# Fitting a nanobody to a MoaD/ThiS family protein

An arginine sits between a glutamate and a phenylalanine on a helix of our target, a MoaD/ThiS family protein from Eubacteriales. Its long side chain offers a binder both a greasy stem and a charged tip. Nearby lie a strand and several loops.

The target sequence: MITVKYIGLYSDLAGITEEKLEIPAEGTTARQLAIELCERFGPEFEHVVFESNRSGWSCAMFINGRAASMKSPIQDGNVITITYQLEGGD

The starting nanobody: QVQLQESGGGLVQPGGSLRLSCAASGTILEGHPLGWYRQAPGKERELVASINNNGKIRYAESVEGRFTISRDNVKNTLYLQMNSLKPEDTAMYYCRDYRTRSWGQGTQVTVSS

Computed backbone of the complex, before any changes:
């Protein structure tokens, strides 16, 4: 089981703040999870999650508090947070 | 093992109604995000209706006002009530449990005059 948390706009578009999902036995990645969430929540959600052609993030995704790349593996017990990218880096 | 079993499909005339059922075993659907998808020949599978774990419901624009998704926690069953059916609703309909990542086998709905 993983926990997925949606912050601000992402929660508004998903219609939920948090949920628990199982992961496949063969494993999954941050990219694959994001694709499945976009399929469920629709194009407005996808527009704020991915850049064009899913070439990169428009959001920030964190796995257990660490920024995730698209190739980052997702493992049982992880807490995934989908939120805004930080501008300027304070 | 989680299994989702769809039923209730069939042949119906335009304007008719059908109620699809998705009975679950090996899991309890209460609190799970769930959905119905459909796939017509030569087309991609598309979301028809979904219900989040908090009970929020969404419909595809093409079915809004005609279809109703619901869940019966006592029977551990997800439903899709389909009213005012049109030929373009003809498709294989699939149940989805997003939490367990499970699909049903599908049930055929055919709307023809």
């Amino acid at each position: 089981m993983i926990t997925v948390k949606y912050i601000g706009l992402y929660s508004d578009l998903a219609g939920i703040t948090e949920e628990k999902l199982e992961i496949p036995a063969e494993g999954t990645t941050a990219r694959q999870l994001a694709i499945e969430l976009c399929e469920r929540f629709g194009p407005e959600f996808e527009h704020v999650v991915f850049e064009s052609n899913r070439s990169g993030w428009s959001c920030a995704m964190f796995i257990n508090g660490r920024a995730a790349s698209m190739k980052s593996p997702i493992q049982d017990g992880n807490v995934i947070t989908i939120t805004y990218q930080l501008e300027g880096g304070d | 093992q989680v299994q989702l079993q769809e039923s209730g499909g069939g042949l119906v005339q335009p304007g008719g109604s059908l109620r699809l059922s998705c009975a679950a075993s090996g899991t309890i659907l209460e609190g799970h995000p769930l959905g119905w998808y459909r796939q017509a020949p030569g087309k991609e599978r598309e979301l028809v209706a979904s219900i989040n774990n908090n009970g929020k419901i969404r419909y595809a624009e093409s079915v809004e006002g005609r279809f109703t998704i619901s869940r019966d926690n006592v029977k551990n069953t997800l439903y899709l009530q389909m009213n005012s059916l049109k030929p373009e609703d003809t498709a294989m309909y699939y149940c989805r449990d997003y939490r367990t990542r499970s699909w049903g086998q599908g049930t055929q709905v055919t709307v023809s005059s």

Residues are numbered sequentially along each chain, with no antibody numbering scheme. All structures and outcomes here come from computation, and none is measured in the laboratory.

At the start, the nanobody's CDR2 loop lies along target residues Leu13 to Ile16, while CDR3 reaches target Glu22 to Pro24, Glu36 and Arg40. Each variant makes one or two swaps in the working design, meaning the best nanobody so far, and is compared with it.

## 1. Arg99 to Tyr

In CDR3, Arg99 rests against target Met1 and shares a backbone hydrogen bond with target Glu22. Swapping it for Tyr is predicted to impair binding severely, and the model finds no reliable placement for the nanobody. Tyr could make the same backbone bond, so the likelier problem is its stiff ring or the missing charge.

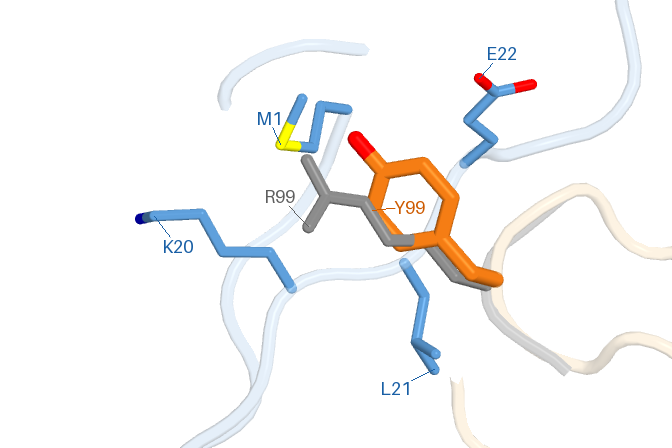
Arg99 to Tyr near target Met1, Lys20 and Glu22, with the old side chain gray, the new one orange and target residues blue. Each close-up shows one of several predicted models, with close polar atoms joined by dashes; the description keeps to bonds found in a majority of the models.

## 2. Asn53 to Arg, Thr100 to Ser

Asn53 in CDR2 touches target Ile16, and Thr100 in CDR3 touches target Glu22. Together, these swaps are predicted to impair binding greatly. With no dependable complex to inspect, we cannot separate the added charge at 53 from the lost methyl group at 100.

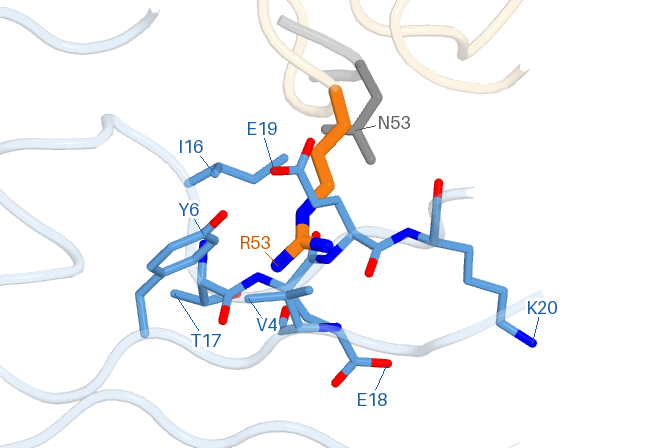
Asn53 to Arg, overlaid on the earlier pose near target Ile16 and Glu19.

## 3. Asn52 to Asp

Asn52 in CDR2 hydrogen-bonds to the backbone of target Ala14. Although Asp has nearly the same shape, it is predicted to impair binding badly, and docking becomes uncertain. An amide can donate a hydrogen bond to a backbone carbonyl and a carboxylate cannot, which may explain the loss.

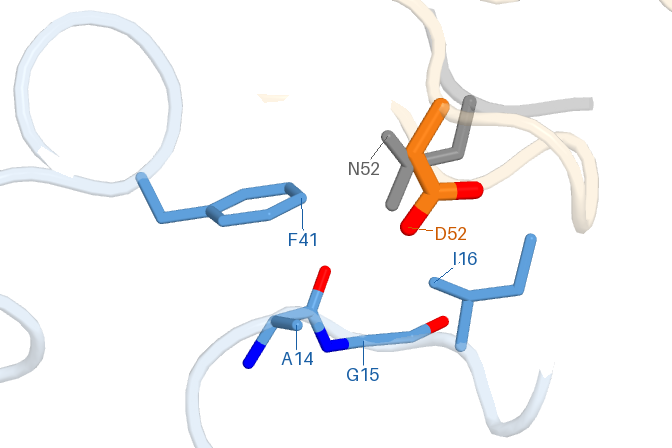
Asn52 to Asp, overlaid on the earlier pose near target Ala14 and Phe41.

## 4. Thr100 to Arg, Arg101 to Lys

Thr100 touches target Glu22, while its CDR3 neighbor Arg101 lies against target Ile23 and Pro24 and forms a salt bridge with target Glu36. The pair is predicted to impair binding heavily, leaving no trustworthy pose. Adding positive charge near acidic residues is apparently not enough, though either swap could be responsible.

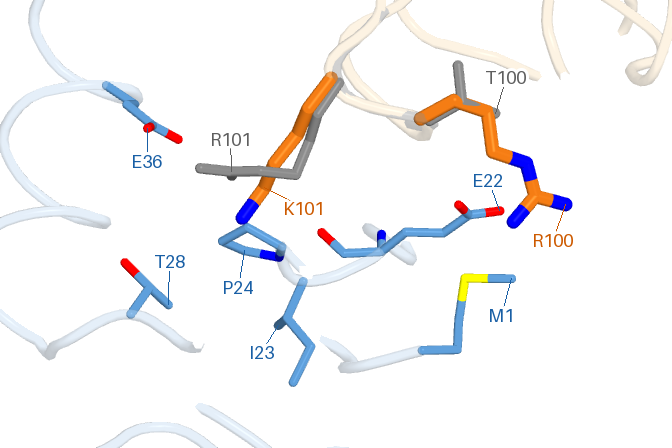
Thr100 to Arg and Arg101 to Lys, overlaid on the earlier pose near target Glu22, Pro24 and Glu36.

## 5. Asn53 to His, Asn54 to Trp

Both CDR2 asparagines touch target Ile16, and Asn54 also hydrogen-bonds to the backbone of target Gly15. The two rings are predicted to impair binding by a wide margin. The model cannot settle on an arrangement, perhaps because the pair crowds this turn. The starting nanobody remains the working design.

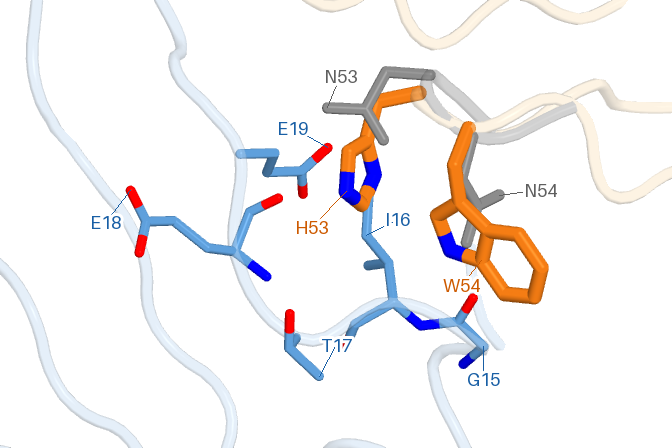
Asn53 to His and Asn54 to Trp, overlaid on the earlier pose near target Gly15 and Ile16.

## 6. Asn53 to Tyr, Thr100 to Ile

Again, Asn53 starts against target Ile16 and Thr100 against target Glu22. This combination is predicted to improve binding, and both swaps enter the working design.

Tyr53 lies against target Ile16 and Glu19 and hydrogen-bonds to the latter, while Ile100 only grazes target Glu22. Binder Asn52 trades its bond to target Ala14 for one to the backbone of target Arg40, and now touches both Arg40 and Phe41. Binder Lys56 and Arg58 let go of target Gly15 and Leu13, respectively. This shift toward the helix may account for the gain, but neither swap can take sole credit.

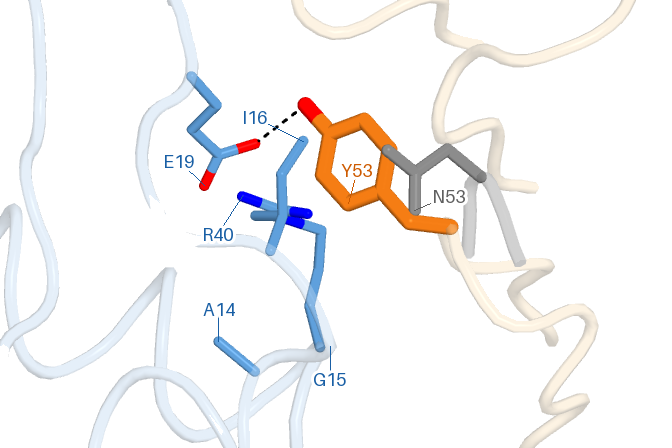
Asn53 to Tyr near target Ile16, Glu19 and Arg40, with the old binder overlaid on the new pose.

## 7. Tyr53 to Ala, Arg58 to Asn

Tyr53 holds target Ile16 and Glu19. Arg58, also in CDR2, now bonds to the backbone of target Glu39 and leans on target Phe41 and Gly42. Shortening both is predicted to improve binding, so Ala53 and Asn58 are carried forward.

Ala53 just brushes target Ile16, Asn58 keeps the bond to target Glu39, and binder Asn54 settles against target Gly15. The tyrosine's contacts are dispensable in this setting. Smaller side chains may let the loop seat more comfortably, though the contacts alone do not explain the gain.

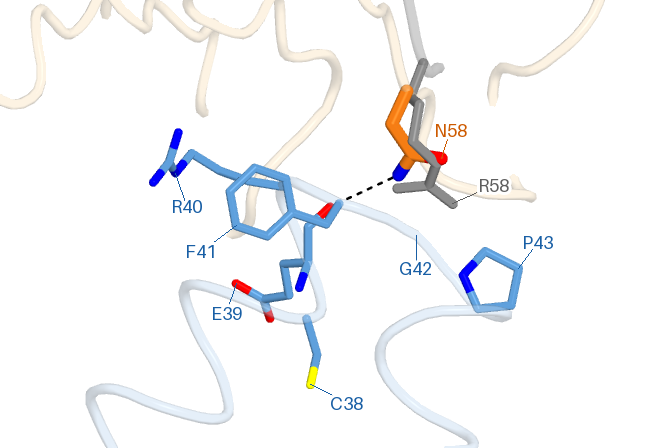
Arg58 to Asn beside target Glu39, Phe41 and Gly42.

## 8. Pro33 to Thr, Asn58 to Pro

Pro33 in CDR1 lightly touches target Glu19, Leu21 and Arg40, and Asn58 bonds to the backbone of target Glu39. These swaps are predicted to impair binding sharply.

Both new residues contact target Arg40, and binder Asn54 gains a bond to the backbone of target Ala14. However, the Glu39 bond disappears, and framework Leu47 loses touch with target Arg40. Proline cannot donate a hydrogen bond, and moving prolines can reshape a backbone, so either effect may contribute.

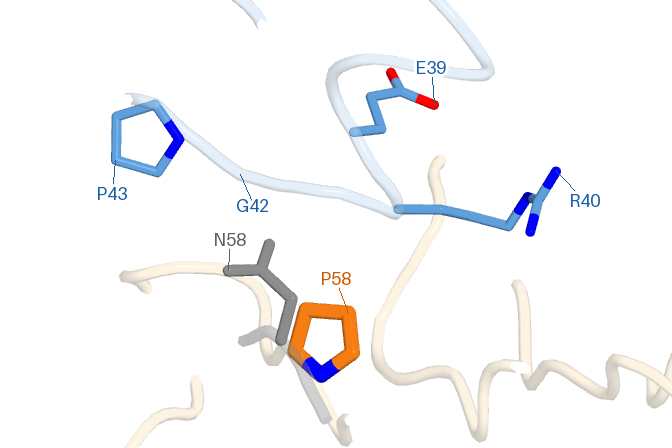
Asn58 to Pro near target Glu39 and Arg40.

## 9. Ser50 to Trp

Ser50 in CDR2 sits against target Arg40 and hydrogen-bonds to its backbone. Trp here is predicted to impair binding drastically, and no convincing complex emerges. The large ring probably has no room between the nanobody and the helix.

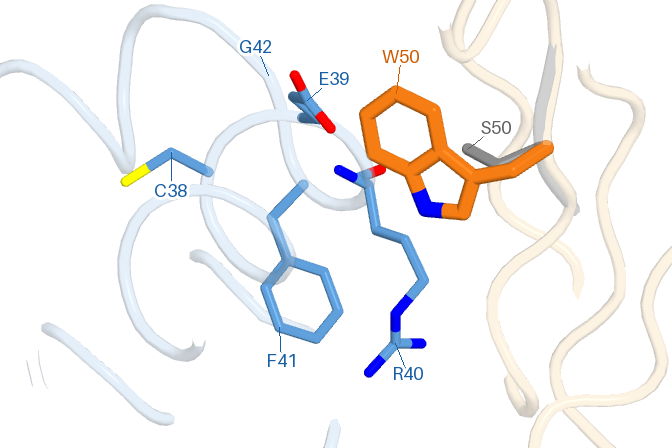
Ser50 to Trp, overlaid on the earlier pose near target Glu39, Arg40 and Phe41.

## 10. Ser50 to Ala

The same serine, with its contact and bond to target Arg40, now loses only its hydroxyl. The swap is predicted to improve binding, and Ala50 joins the working design.

Ala50 still rests on target Arg40, without the hydrogen bond. Burying a hydroxyl means stripping away its water, and the bond may not have repaid that cost. Alongside the Trp result, this suggests a tight space suited to a small nonpolar group.

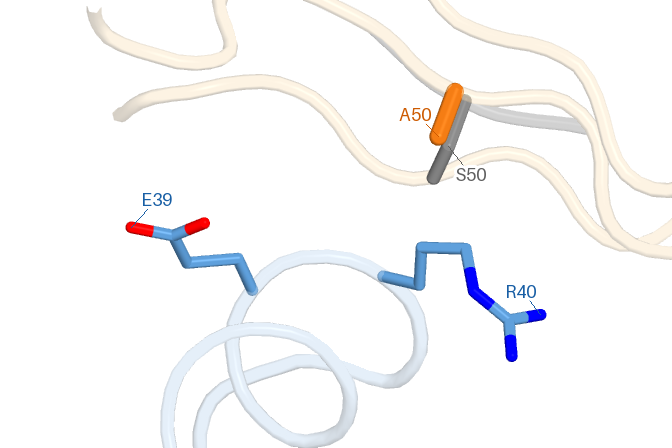
Ser50 to Ala beside target Glu39 and Arg40.

## 11. Asn52 to Leu, Asn58 to Lys

Asn52 bonds to both the backbone and side chain of target Arg40 and touches target Phe41. Asn58 bonds to the backbone of target Glu39. Replacing both is predicted to impair binding severely.

The nanobody moves to a different pose, where Leu52 skims target Leu9, Val48 and Ser58, and Lys58 engages target His47, Val48, Glu51 and Ser58. Even a new salt bridge to Glu51 does not compensate. The two amides probably help anchor the earlier pose.

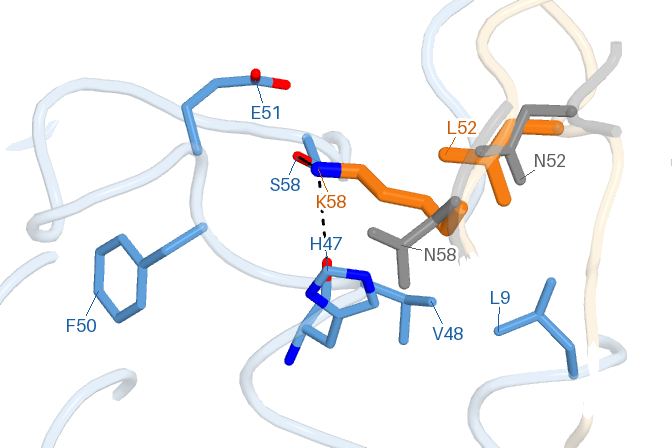
Asn52 to Leu and Asn58 to Lys near target His47, Val48 and Glu51, with the old binder overlaid on the new pose.

## 12. Arg99 to Ser

In the working design, Arg99 lies along target Lys20 and hydrogen-bonds to its backbone. Ser is predicted to impair binding, though less severely than the earlier setbacks.

Ser99 makes only glancing contact with target Met1, Lys20 and Glu22, and binder Arg101 slips off target Pro24. Serine seems too short to replace arginine's grip on the strand.

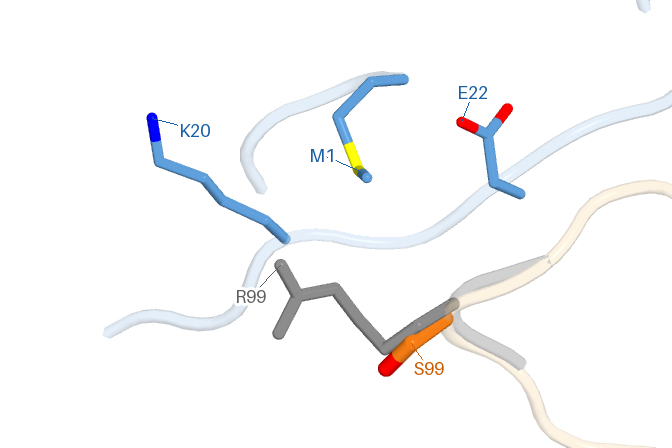
Arg99 to Ser near target Met1, Lys20 and Glu22.

## 13. Asn58 to Met, Arg99 to Lys

Asn58 and Arg99 bond to the target backbone at Glu39 and Lys20, respectively. This variant is predicted to impair binding greatly, and its placement is unreliable. Met lacks the amide, and Lys keeps the charge without arginine's broad hydrogen-bonding tip. Either loss could matter.

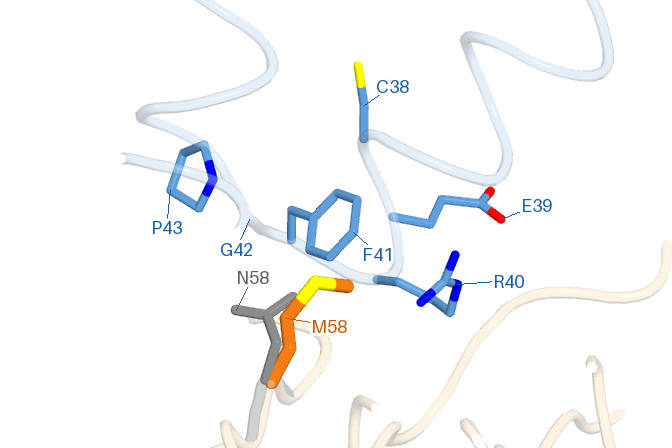
Asn58 to Met, overlaid on the earlier pose near target Glu39 and Arg40.

## 14. Arg101 to Gly

Arg101 now stretches across target Glu22, Pro24 and Ala25, forms salt bridges with target Glu22 and Asp76, and bonds to the backbone of target Ile23. Removing its side chain is predicted to impair binding heavily.

Gly101 retains only a faint touch on target Glu22. Binder Arg99 also loses its bond to target Lys20, although binder Lys56 gains one to target Leu13. Each CDR3 swap, this one and Arg99 to Ser, disturbs the other arginine, suggesting that the two steady each other.

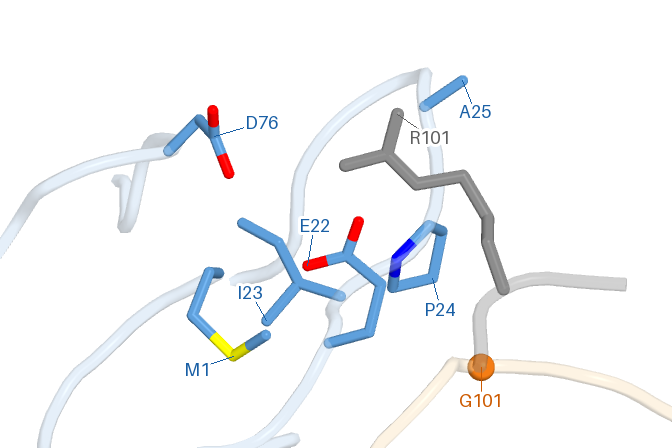
Arg101 to Gly near target Glu22, Ile23, Pro24 and Asp76.

## 15. Asn54 to Leu

Asn54 touches target Gly15 and bonds to its backbone. Leu is predicted to leave binding essentially unchanged, so the working design keeps Asn.

Leu54 rests on target Ile16, a natural hydrophobic partner. Binder Asn52, Lys56 and Asn58 gain bonds to the target backbone at Ala14, Leu13 and Arg40, respectively. Meanwhile, binder Pro33 loses contact with target Arg40, and Asn52 loses its bonds to it. Gains and losses appear to cancel.

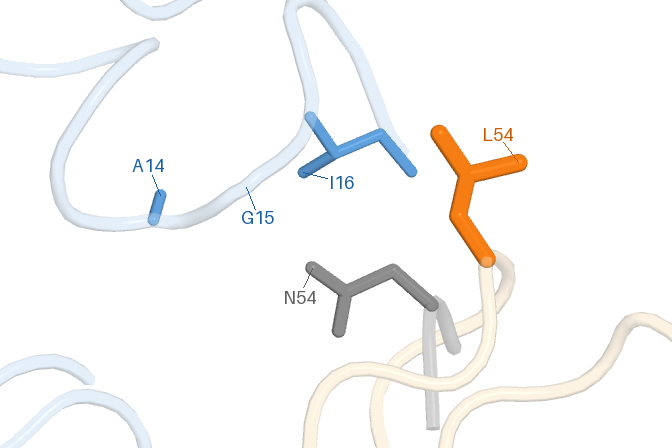
Asn54 to Leu beside target Ala14, Gly15 and Ile16.

## 16. Arg96 to Lys, Arg99 to Phe

In CDR3, Arg96 forms a salt bridge with target Glu36, and Arg99 holds target Lys20. The two swaps are predicted to impair binding badly.

Lys96 finds no lasting partner, and Phe99 merely brushes target Met1, Lys20 and Glu22. Lysine may lack the reach for the salt bridge, while the ring cannot donate a hydrogen bond. Their separate costs are unknown.

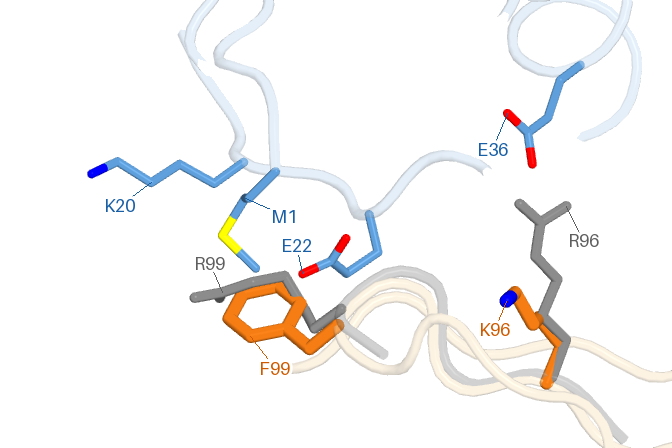
Arg96 to Lys and Arg99 to Phe near target Lys20, Glu22 and Glu36.

## 17. Asn58 to Val, Tyr98 to Trp

Asn58 bonds to the backbone of target Glu39. Tyr98 in CDR3 lies against target Arg40 and shares a backbone hydrogen bond with target Glu22. These swaps are predicted to impair binding sharply, with no credible pose. Val cannot make the amide's bond and Trp may crowd Arg40, but neither explanation is tested alone.

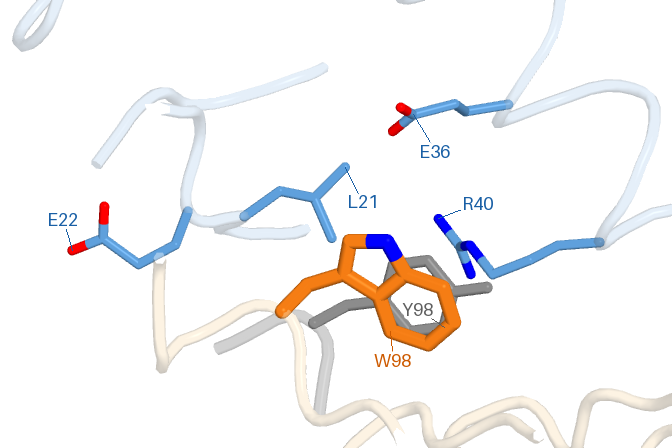
Tyr98 to Trp, overlaid on the earlier pose near target Glu22, Glu36 and Arg40.

## The resulting design

The best design is variant 10: QVQLQESGGGLVQPGGSLRLSCAASGTILEGHPLGWYRQAPGKERELVAAINANGKINYAESVEGRFTISRDNVKNTLYLQMNSLKPEDTAMYYCRDYRIRSWGQGTQVTVSS

It carries Ser50 to Ala, Asn53 to Ala, Arg58 to Asn and Thr100 to Ile. It is predicted to bind far better than the starting nanobody, and its interface is modelled with confidence.

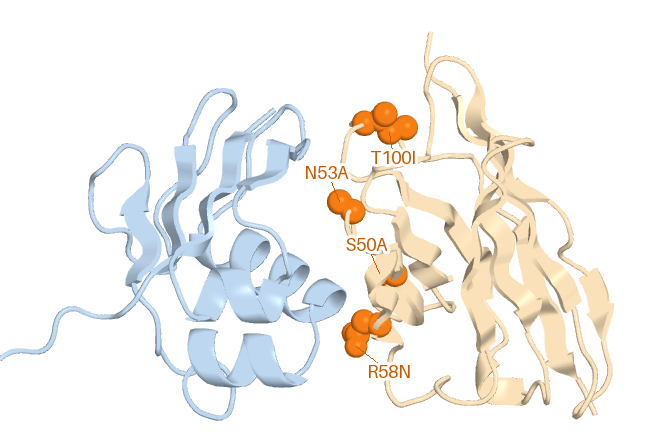
The whole final complex, with the target pale blue, the binder pale orange and side chains that differ from the start as orange spheres.

## What this target wants

The predictions favor a close fit around target Arg40, supplied by binder Pro33, Leu47, Ala50, Asn52 and Tyr98. Position 50 does best small and nonpolar. Position 52 favors a neutral amide, and 58 a side chain that can bond to the backbone of target Glu39, as Asn does.

In CDR3, the predictions favor arginines: binder Arg96 for target Glu36, Arg99 for the backbone of target Lys20, and Arg101 for target Glu22 and Asp76. Binder position 54 accepts Asn or Leu, while Ala53 and Ile100 need little direct contact.

The computed results argue against bulk at binder position 50, negative charge at 52, Ser or an aromatic ring at 99, and stripping the side chain from 101. They also discourage replacing the CDR3 arginines with lysine, although those swaps appear only in pairs.